The target is a SitI3 family protein from Paenibacillus, or possibly one domain of it: MFYLFFLAANCPFHDVKRMVVDLLEGAEIIADSADELGLTTDAYHLTVTEGGDGVKFRSEDYRVSLDVQMWFDLYDGVDGRLNELMRFIGAVMQRHEGDCLLESNGDTAILLRKEQLVIADDSRLNGTQRFPFEHLGVSYRNDRTNVKFD

The starting binder is a 70-residue miniprotein: PSEKEVLEELERVLEIARENGALKITFKPKTRQGELVYTDKKTGKQRIIYFMAIEEGVERLRRKVDEATQ

Structure prediction before any mutation:
């Protein structure tokens, strides 16, 4: 299963790459270029990119100015992988105050920060127990995002 | 998701591409990343769909592209 995180970092991309490497201490870097950083951790593979069509269309959908995309490919059979995802997302959100969006399977918005309001919504996740938002470490309101990728 | 579920999702993505104005399909098999950009005929809006680009799905896409260019 995979997750997409979009962020208004509002800084040079090399600073975003440095932050990601610092937050994921011990992760193996598998790609590093001017517009891409790829890492592998014990819980997931992560690809960080500057810009792209997803950034453009999600910016239009939510009327925000996103500039970075992060693709998390979560490893099967790893306990706590969602907790690790939440800790990382929360750490990023603490370092960057801009708008952000987290989508399950690239189509279901489960976390949205827009103009400092943070909404967490796990109501549209099929058959899963509660999504582990408590590991986020950022204040949020449980509510409906009522947004699909369309 | 199982391989069967991933391949079923890929078939749905291909059907959307066929039914609408597909602008491009991008995939990176090494990282299993897939994207479809298309124009939704009902709304006229451009959309992006993400999918897992597993090796068997990529091979199916490659064969369809080869057939279309012959």
């Amino acid at each position: 299963m995979f997750y997409l995180f979009f962020l208004a970092a509002n800084c040079p991309f090399h600073d975003v790459k440095r932050m990601v490497v610092d937050l994921l201490e011990g992760a193996e870097i598998i790609a590093d270029s001017a517009d891409e950083l790829g890492l592998t951790t014990d819980a997931y593979h992560l690809t960080v990119t500057e810009g792209g069509d997803g950034v453009k269309f999600r910016s239009e959908d939510y009327r925000v100015s996103l500039d970075v995309q992060m693709w998390f490919d979560l490893y099967d059979g790893v306990d706590g992988r969602l907790n690790e995802l939440m800790r990382f997302i929360g750490a990023v959100m603490q370092r960057h105050e801009g708008d952000c969006l987290l989508e399950s399977n690239g189509d279901t918005a489960i976390l949205l920060r827009k103009e400092q309001l943070v909404i967490a919504d796990d109501s549209r996740l099929n058959g899963t127990q509660r999504f582990p938002f408590e590991h986020l470490g950022v204040s949020y309101r449980n509510d409906r995002t009522n947004v699909k990728f369309d | 998701p199982s391989e069967k579920e991933v391949l079923e999702e890929l078939e749905r993505v291909l059907e959307i591409a066929r039914e609408n104005g597909a602008l491009k399909i991008t995939f990176k098999p090494k990282t299993r990343q897939g994207e479809l950009v298309y124009t939704d005929k009902k709304t006229g809006k451009q959309r992006i769909i993400y999918f897992m680009a597993i090796e068997e799905g990529v091979e199916r896409l490659r064969r369809k592209v080869d057939e279309a260019t012959q």

The site on the target includes a sheet bearing Phe2, Leu4, Phe6, Thr47, Gln69, Trp71 and Asp73, and a helical stretch bearing Asp53, Gly54, Phe57 and Arg58. The binder meets it mainly through its second and third strands. All structures and outcomes here come from computation, not from measurements of binding. Each step is compared with the template, the best design up to that point.

## Step 1: Position 46

The first substitution is proline in place of Gln46, a residue of the binder's third strand that rests against the target's Phe57. The ranking is essentially unchanged, and the starting design remains the template. Proline also reaches Phe57, which suggests that this contact does not need the glutamine amide.

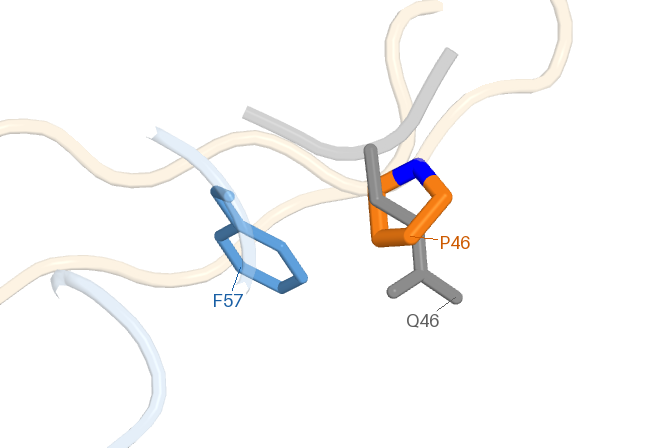
Proline in place of Gln46 beside the target's Phe57, with the old side chain gray, the new one orange and target residues blue. Throughout, dashed lines are the polar contacts of just the one model drawn; the text follows the consensus of the predictions, so the two can differ.

## Step 2: Position 39

Valine goes in place of Thr39, on the binder's second strand, which has no consistent contact with the target. There is neither a predicted gain nor a loss, so threonine stays. Valine, similar in shape but lacking the hydroxyl, does not engage the target either.

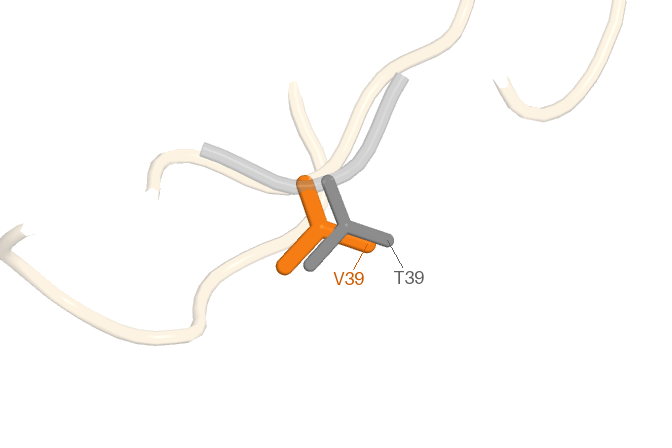
Valine in place of Thr39, with no target residue near enough to show.

## Step 3: Position 37

The binder's Val37, on the second strand, lies against the target's Asp53 and Phe57. With phenylalanine in place of Val37, the design ranks far worse and is set aside. The ring touches the same target residues, but the binder's Ile48 loses Asp53 while its Met52 picks up Asp73. The larger side chain probably crowds a space suited to valine and shifts the neighboring strand.

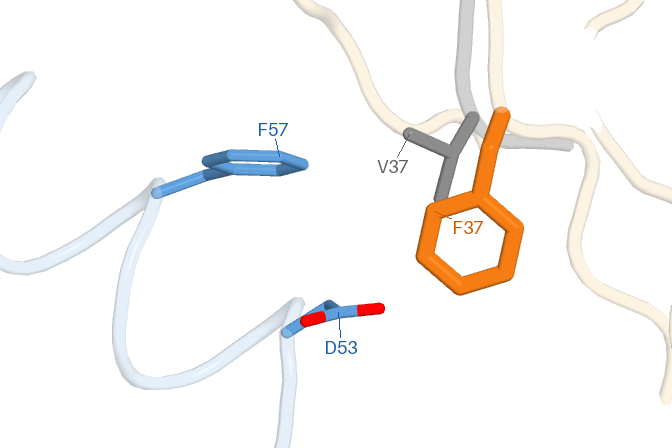
Phenylalanine in place of Val37, with the target's Asp53 and Phe57.

## Step 4: Position 51

This step puts histidine in place of Phe51, a third-strand residue that only grazes the target's Phe2 and Trp71. The predicted loss is large, and phenylalanine is retained. The variant cannot be placed reliably on the target. Such light contacts hardly explain this; the hydrophobic ring may instead support the binder's own fold, a role that the smaller, more polar histidine would fill poorly.

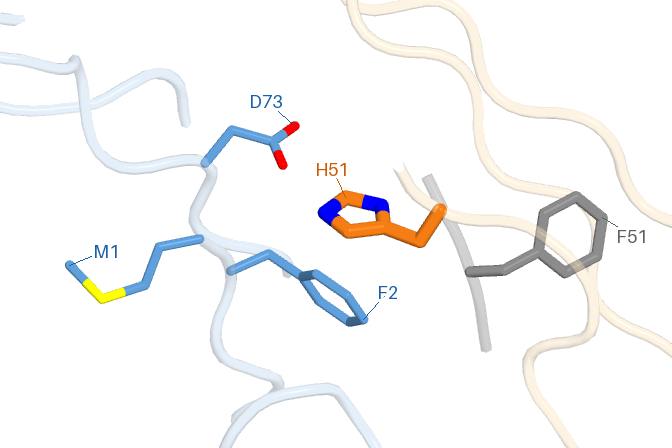
Histidine in place of Phe51, with the target's Met1, Phe2 and Asp73.

## Step 5: Position 46

Lysine is tried in place of Gln46, the binder residue beside the target's Phe57. The modelled interaction holds level and the template stands. Lysine preserves the contact, presumably through its carbon chain, and its positive charge brings no evident benefit.

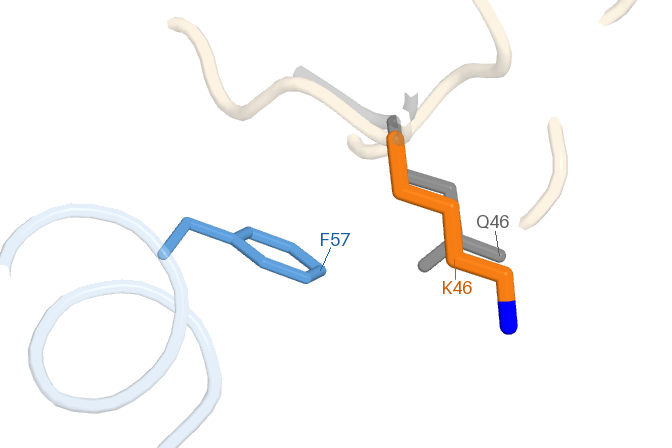
Lysine in place of Gln46, next to the target's Phe57.

## Step 6: Position 48

The substitution is leucine in place of Ile48, on the binder's third strand, which covers Asp53, Gly54 and Phe57 of the target helix. This design ranks better and becomes the template.

Leucine keeps those contacts and adds a backbone-mediated hydrogen bond with the target's Arg58. The binder's Tyr50 now reaches Arg58 and its Met52 reaches Trp71, although Val37 leaves the target's Asp53 and Pro1 leaves its Met1. The binder's Glu5 also comes near the like-charged Asp76 of the target. Because the two side chains differ only in branching, the gain plausibly reflects a small adjustment in how the strand sits.

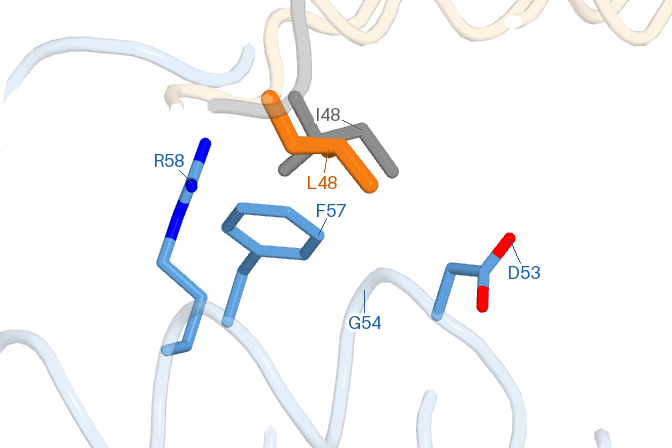
Leucine in place of Ile48, with the target's Asp53, Gly54, Phe57 and Arg58.

## Step 7: Position 46

On the new template, leucine goes in place of Gln46, which still touches the target's Phe57. The result is a tie, and glutamine stays. Leucine meets the same ring, and the binder's Glu9 gains a contact with the target's Phe2. Extra hydrophobicity at position 46 apparently earns little, perhaps because it lies at the rim of the interface.

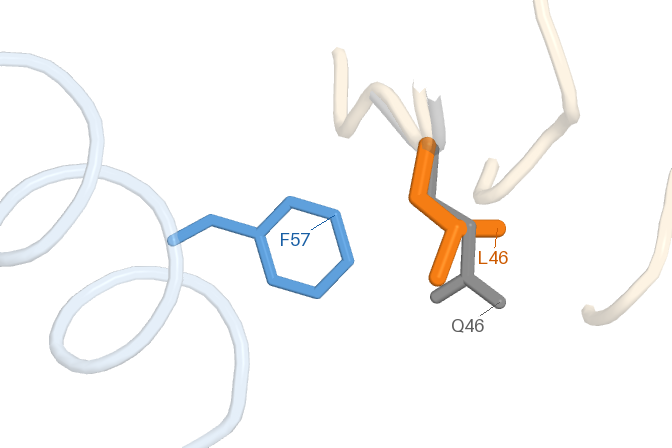
Leucine in place of Gln46, alongside the target's Phe57.

## Step 8: Position 50

Next comes tryptophan in place of Tyr50. This third-strand tyrosine nestles among the target's Phe2, Leu4, Phe6, Arg58, Gln69, Trp71 and Gly106, and hydrogen-bonds to Gln69. The modelled interaction gets weaker, so the template keeps tyrosine.

Tryptophan occupies much the same pocket and reaches Gly54, but gives up Phe6, Arg58 and the hydrogen bond. The binder's Leu48 also loses Gly54, and its Lys28 loses a salt bridge to the target's Glu36. The pocket seems to suit a single ring tipped with a hydroxyl, which satisfies a polar group amid hydrophobic walls.

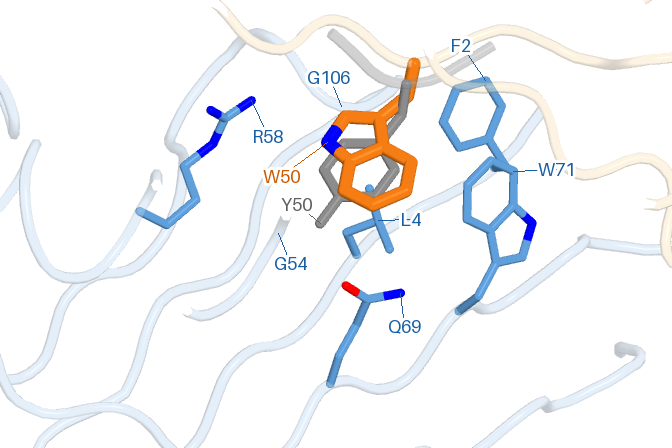
Tryptophan in place of Tyr50, among the target's Phe2, Leu4, Gly54, Arg58, Gln69, Trp71 and Gly106.

## Step 9: Position 48

Phenylalanine is put in place of Leu48, which touches the target's Asp53, Gly54 and Phe57 and has the backbone-mediated bond with Arg58. A predicted loss follows, and leucine stays. The ring covers the same helical patch, but the hydrogen bond disappears, as do the contacts of the binder's Tyr50 with Arg58 and Met52 with Trp71. A rigid ring may be too bulky to let the strand settle there.

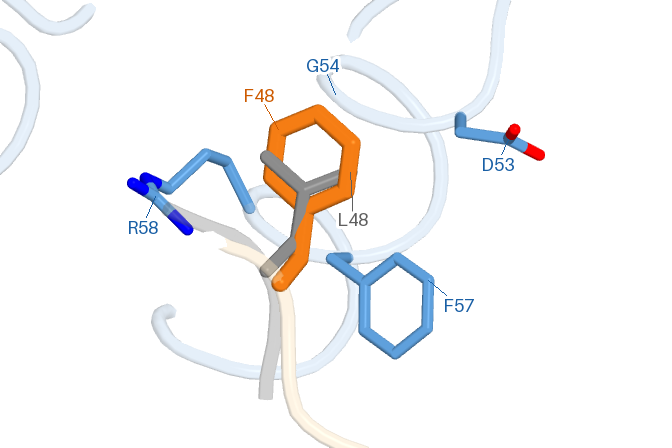
Phenylalanine in place of Leu48, with the target's Asp53, Gly54, Phe57 and Arg58.

## Step 10: Position 51

Here glutamate goes in place of Phe51, the binder residue that brushes the target's Phe2 and Trp71. The variant ranks far worse and is dropped. As with histidine, no dependable binding arrangement emerges. A charge where a hydrophobic ring used to be could disturb the binder's fold, and with it the strand that presents Tyr50 and Met52.

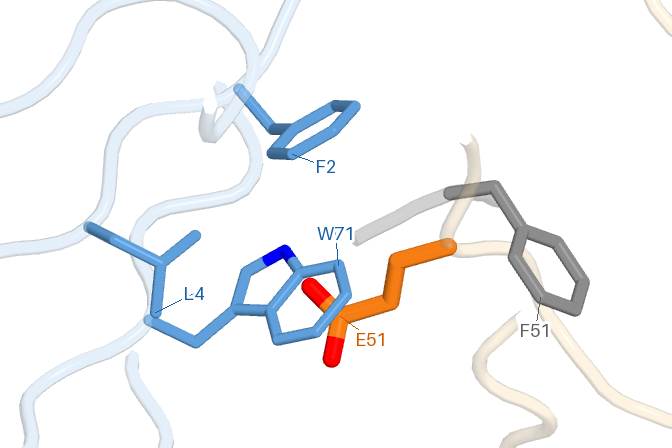
Glutamate in place of Phe51, overlaid on the template's pose, with the target's Phe2, Leu4 and Trp71.

## Step 11: Position 54

The binder's Ile54 sits in a loop after the third strand and has no lasting contact with the target. Threonine in place of Ile54 gives a predicted gain and is carried forward. Threonine does not engage the target either, and the only change noted is that the binder's Tyr50 leaves the target's Arg58. The contacts do not explain this improvement.

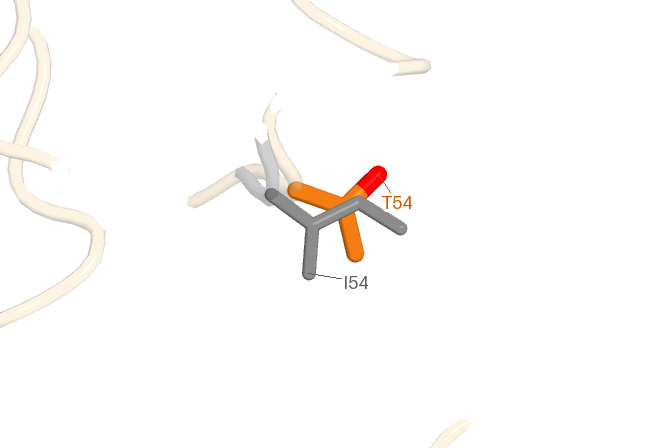
Threonine in place of Ile54, with no target residue close enough to appear.

## Step 12: Position 13

This step tries isoleucine in place of Val13, in the binder's first helix, which makes no regular contact with the target. The ranking holds steady and valine remains. Isoleucine likewise stays clear of the target. The binder's Tyr50 regains Arg58 without benefit, so that contact is probably not decisive.

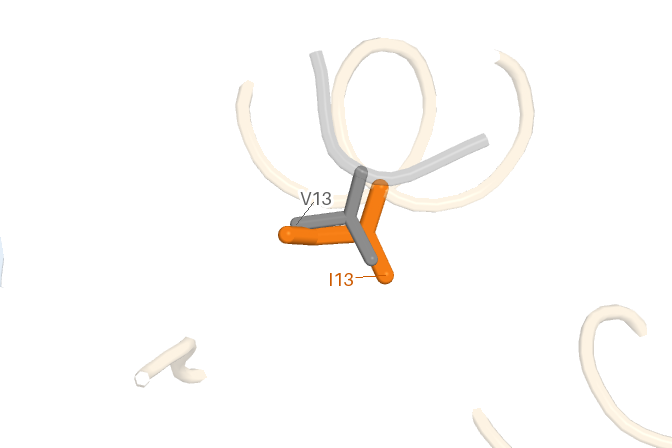
Isoleucine in place of Val13, with no target residue within drawing range.

## Step 13: Positions 16, 48, 56 and 59

Four substitutions are made together: arginine in place of Ile16, isoleucine in place of Leu48, glutamine in place of Glu56, and arginine in place of Glu59. Of the old residues, only Leu48 consistently engages the target, at Asp53, Gly54, Phe57 and Arg58. Position 16 is in the binder's first helix, and 56 and 59 are in its second. The modelled interaction gets stronger, and all four enter the template.

Ile48 keeps the helical patch without the Arg58 bond, and the other new residues form no stable target contacts. Elsewhere, the binder's Gln33 gains a hydrogen bond to Asp73, Val37 regains Asp53, and Arg60 bonds to the backbone of the target's Asn105. The binder's Ser2 and Glu5 lose hydrogen bonds to the target, but Glu5 also leaves the like-charged Asp76. The shift toward positive charge may suit this acidic target, though no single substitution can be credited.

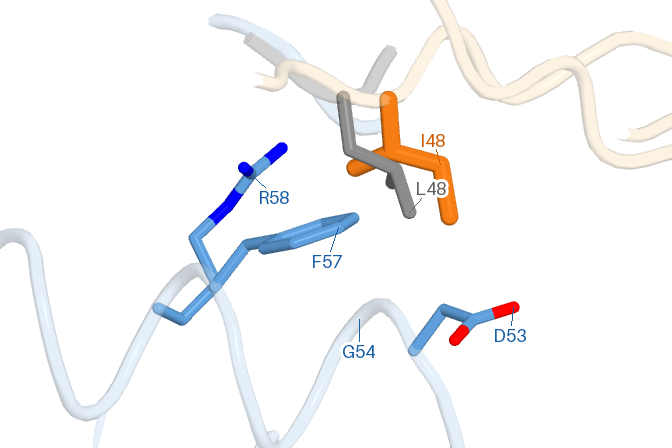
Isoleucine in place of Leu48, with the target's Asp53, Gly54, Phe57 and Arg58.

## Step 14: Position 51

Tyrosine goes in place of Phe51, still in only glancing contact with the target's Phe2 and Trp71. The prediction is about level, and the template is unaltered. Tyrosine touches them just as lightly, while the binder's Thr31 gains the target's His45. Set beside histidine and glutamate, this suggests that the six-membered aromatic ring is what matters here.

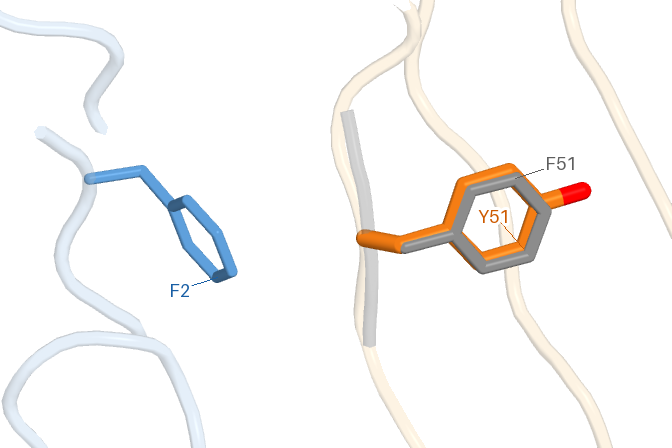
Tyrosine in place of Phe51, near the target's Phe2.

## Step 15: Position 48

The substitution is alanine in place of Ile48, which spans the target's Asp53, Gly54 and Phe57. The design ranks worse, and isoleucine is kept. Alanine retains only Phe57 of these, though the backbone-mediated bond with Arg58 returns. The binder's Tyr50 shifts toward Gly54, bonding to its backbone, and loses packing against Phe6, Gln69 and Gly106. A medium-sized aliphatic side chain at 48 probably both covers the helix and braces the tyrosine.

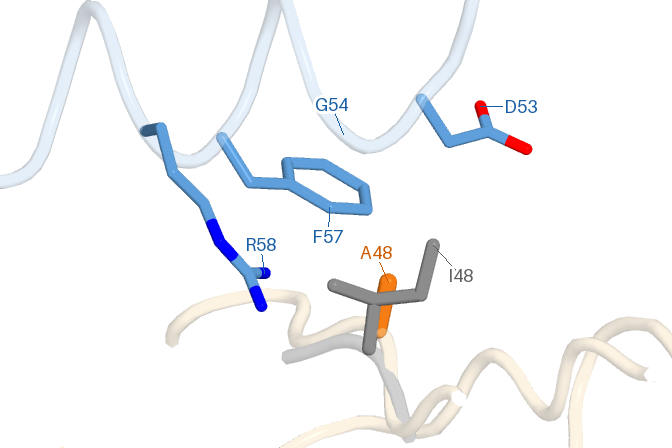
Alanine in place of Ile48, with the target's Asp53, Gly54, Phe57 and Arg58.

## Step 16: Position 37

Histidine is tried in place of Val37, which adjoins the target's Asp53 and Phe57. The outcome is a predicted loss, so valine stays. Histidine keeps Asp53 but not Phe57, while the binder's Ile48 loses Gly54 and its Tyr50 loses Phe6. Moving the binder's Glu35 away from the like-charged Asp53 does not compensate. Like phenylalanine, this ring seems too large to sit here without disturbing its neighbors.

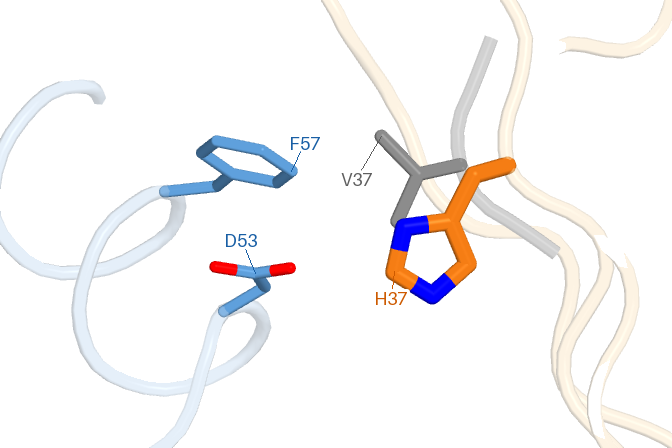
Histidine in place of Val37, with the target's Asp53 and Phe57.

## Step 17: Position 33

The binder's Gln33, on the second strand, hydrogen-bonds to the target's Thr47 and Asp73 and lies against Trp71. With tryptophan in place of Gln33, the modelled interaction gets much weaker, and the substitution is not adopted. Tryptophan still meets Trp71, and the binder's Thr31 gains His45, but the hydrogen bonds are gone. The slender amide, which can both donate and accept, likely serves these polar partners in a way the indole cannot.

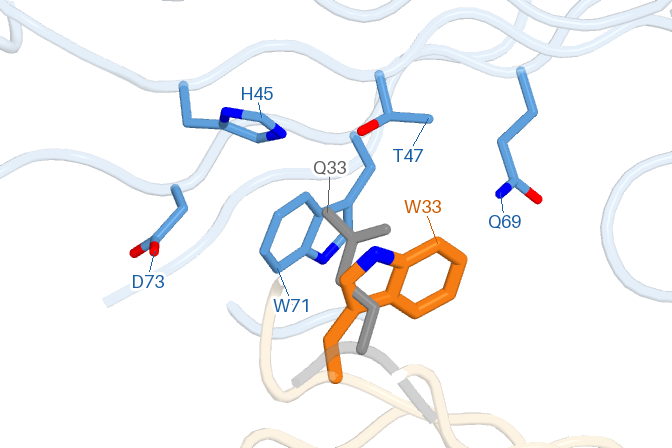
Tryptophan in place of Gln33, with the target's His45, Thr47, Gln69, Trp71 and Asp73.

## Step 18: Position 46

Lysine in place of Gln46, the neighbor of the target's Phe57, is now tested on the current template. The ranking hardly moves, and glutamine remains. Lysine again holds the Phe57 contact, further evidence that this position is permissive.

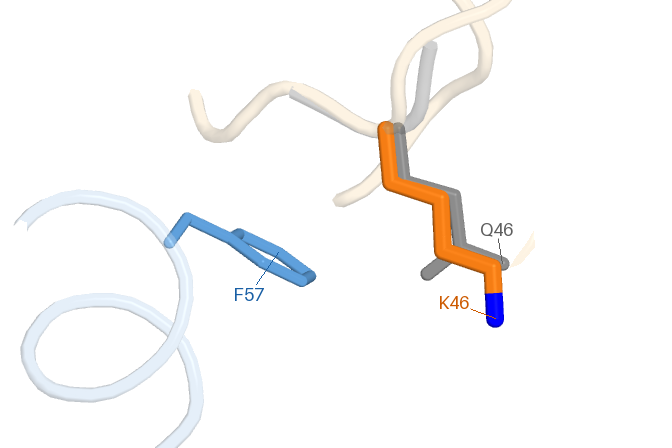
Lysine in place of Gln46, against the target's Phe57.

## The design and its target

The best design overall is the template from step 13: PSEKEVLEELERVLERARENGALKITFKPKTRQGELVYTDKKTGKQRIIYFMATEQGVRRLRRKVDEATQ

It ranks far better than the starting binder, and its interface is predicted with confidence. It differs by Arg16, Thr54, Gln56 and Arg59, none of which steadily touches the target; position 48 has returned to isoleucine.

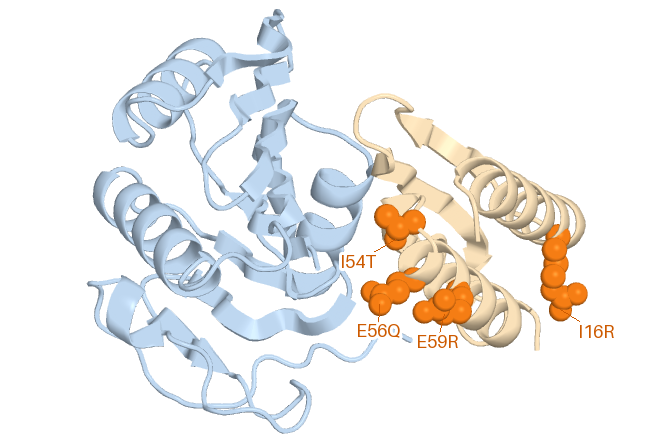
The final complex, with the target pale blue, the binder pale orange and side chains that differ from the start as orange spheres.

The predictions favor a binder anchored by tyrosine at 50, set among the target's Phe2, Leu4, Phe6 and Trp71 and hydrogen-bonded to Gln69. They favor glutamine at 33 for the target's Thr47 and Asp73, compact valine at 37, and isoleucine or leucine at 48 against the helix bearing Phe57. Position 51 does best with phenylalanine or tyrosine, probably for structural reasons, whereas 46 accepts varied side chains.

Around this center, the final model has the binder's Met52 against Phe2, Trp71 and Asp73, and basic residues paired with target acids: Lys24 with Asp53, Lys28 with Glu36, and Arg60 and Lys64 with Asp107. These positions were not varied, so their individual worth is uncertain. The predictions argue against rings at 37, tryptophan at 33 or 50, alanine or phenylalanine at 48, and histidine or glutamate at 51.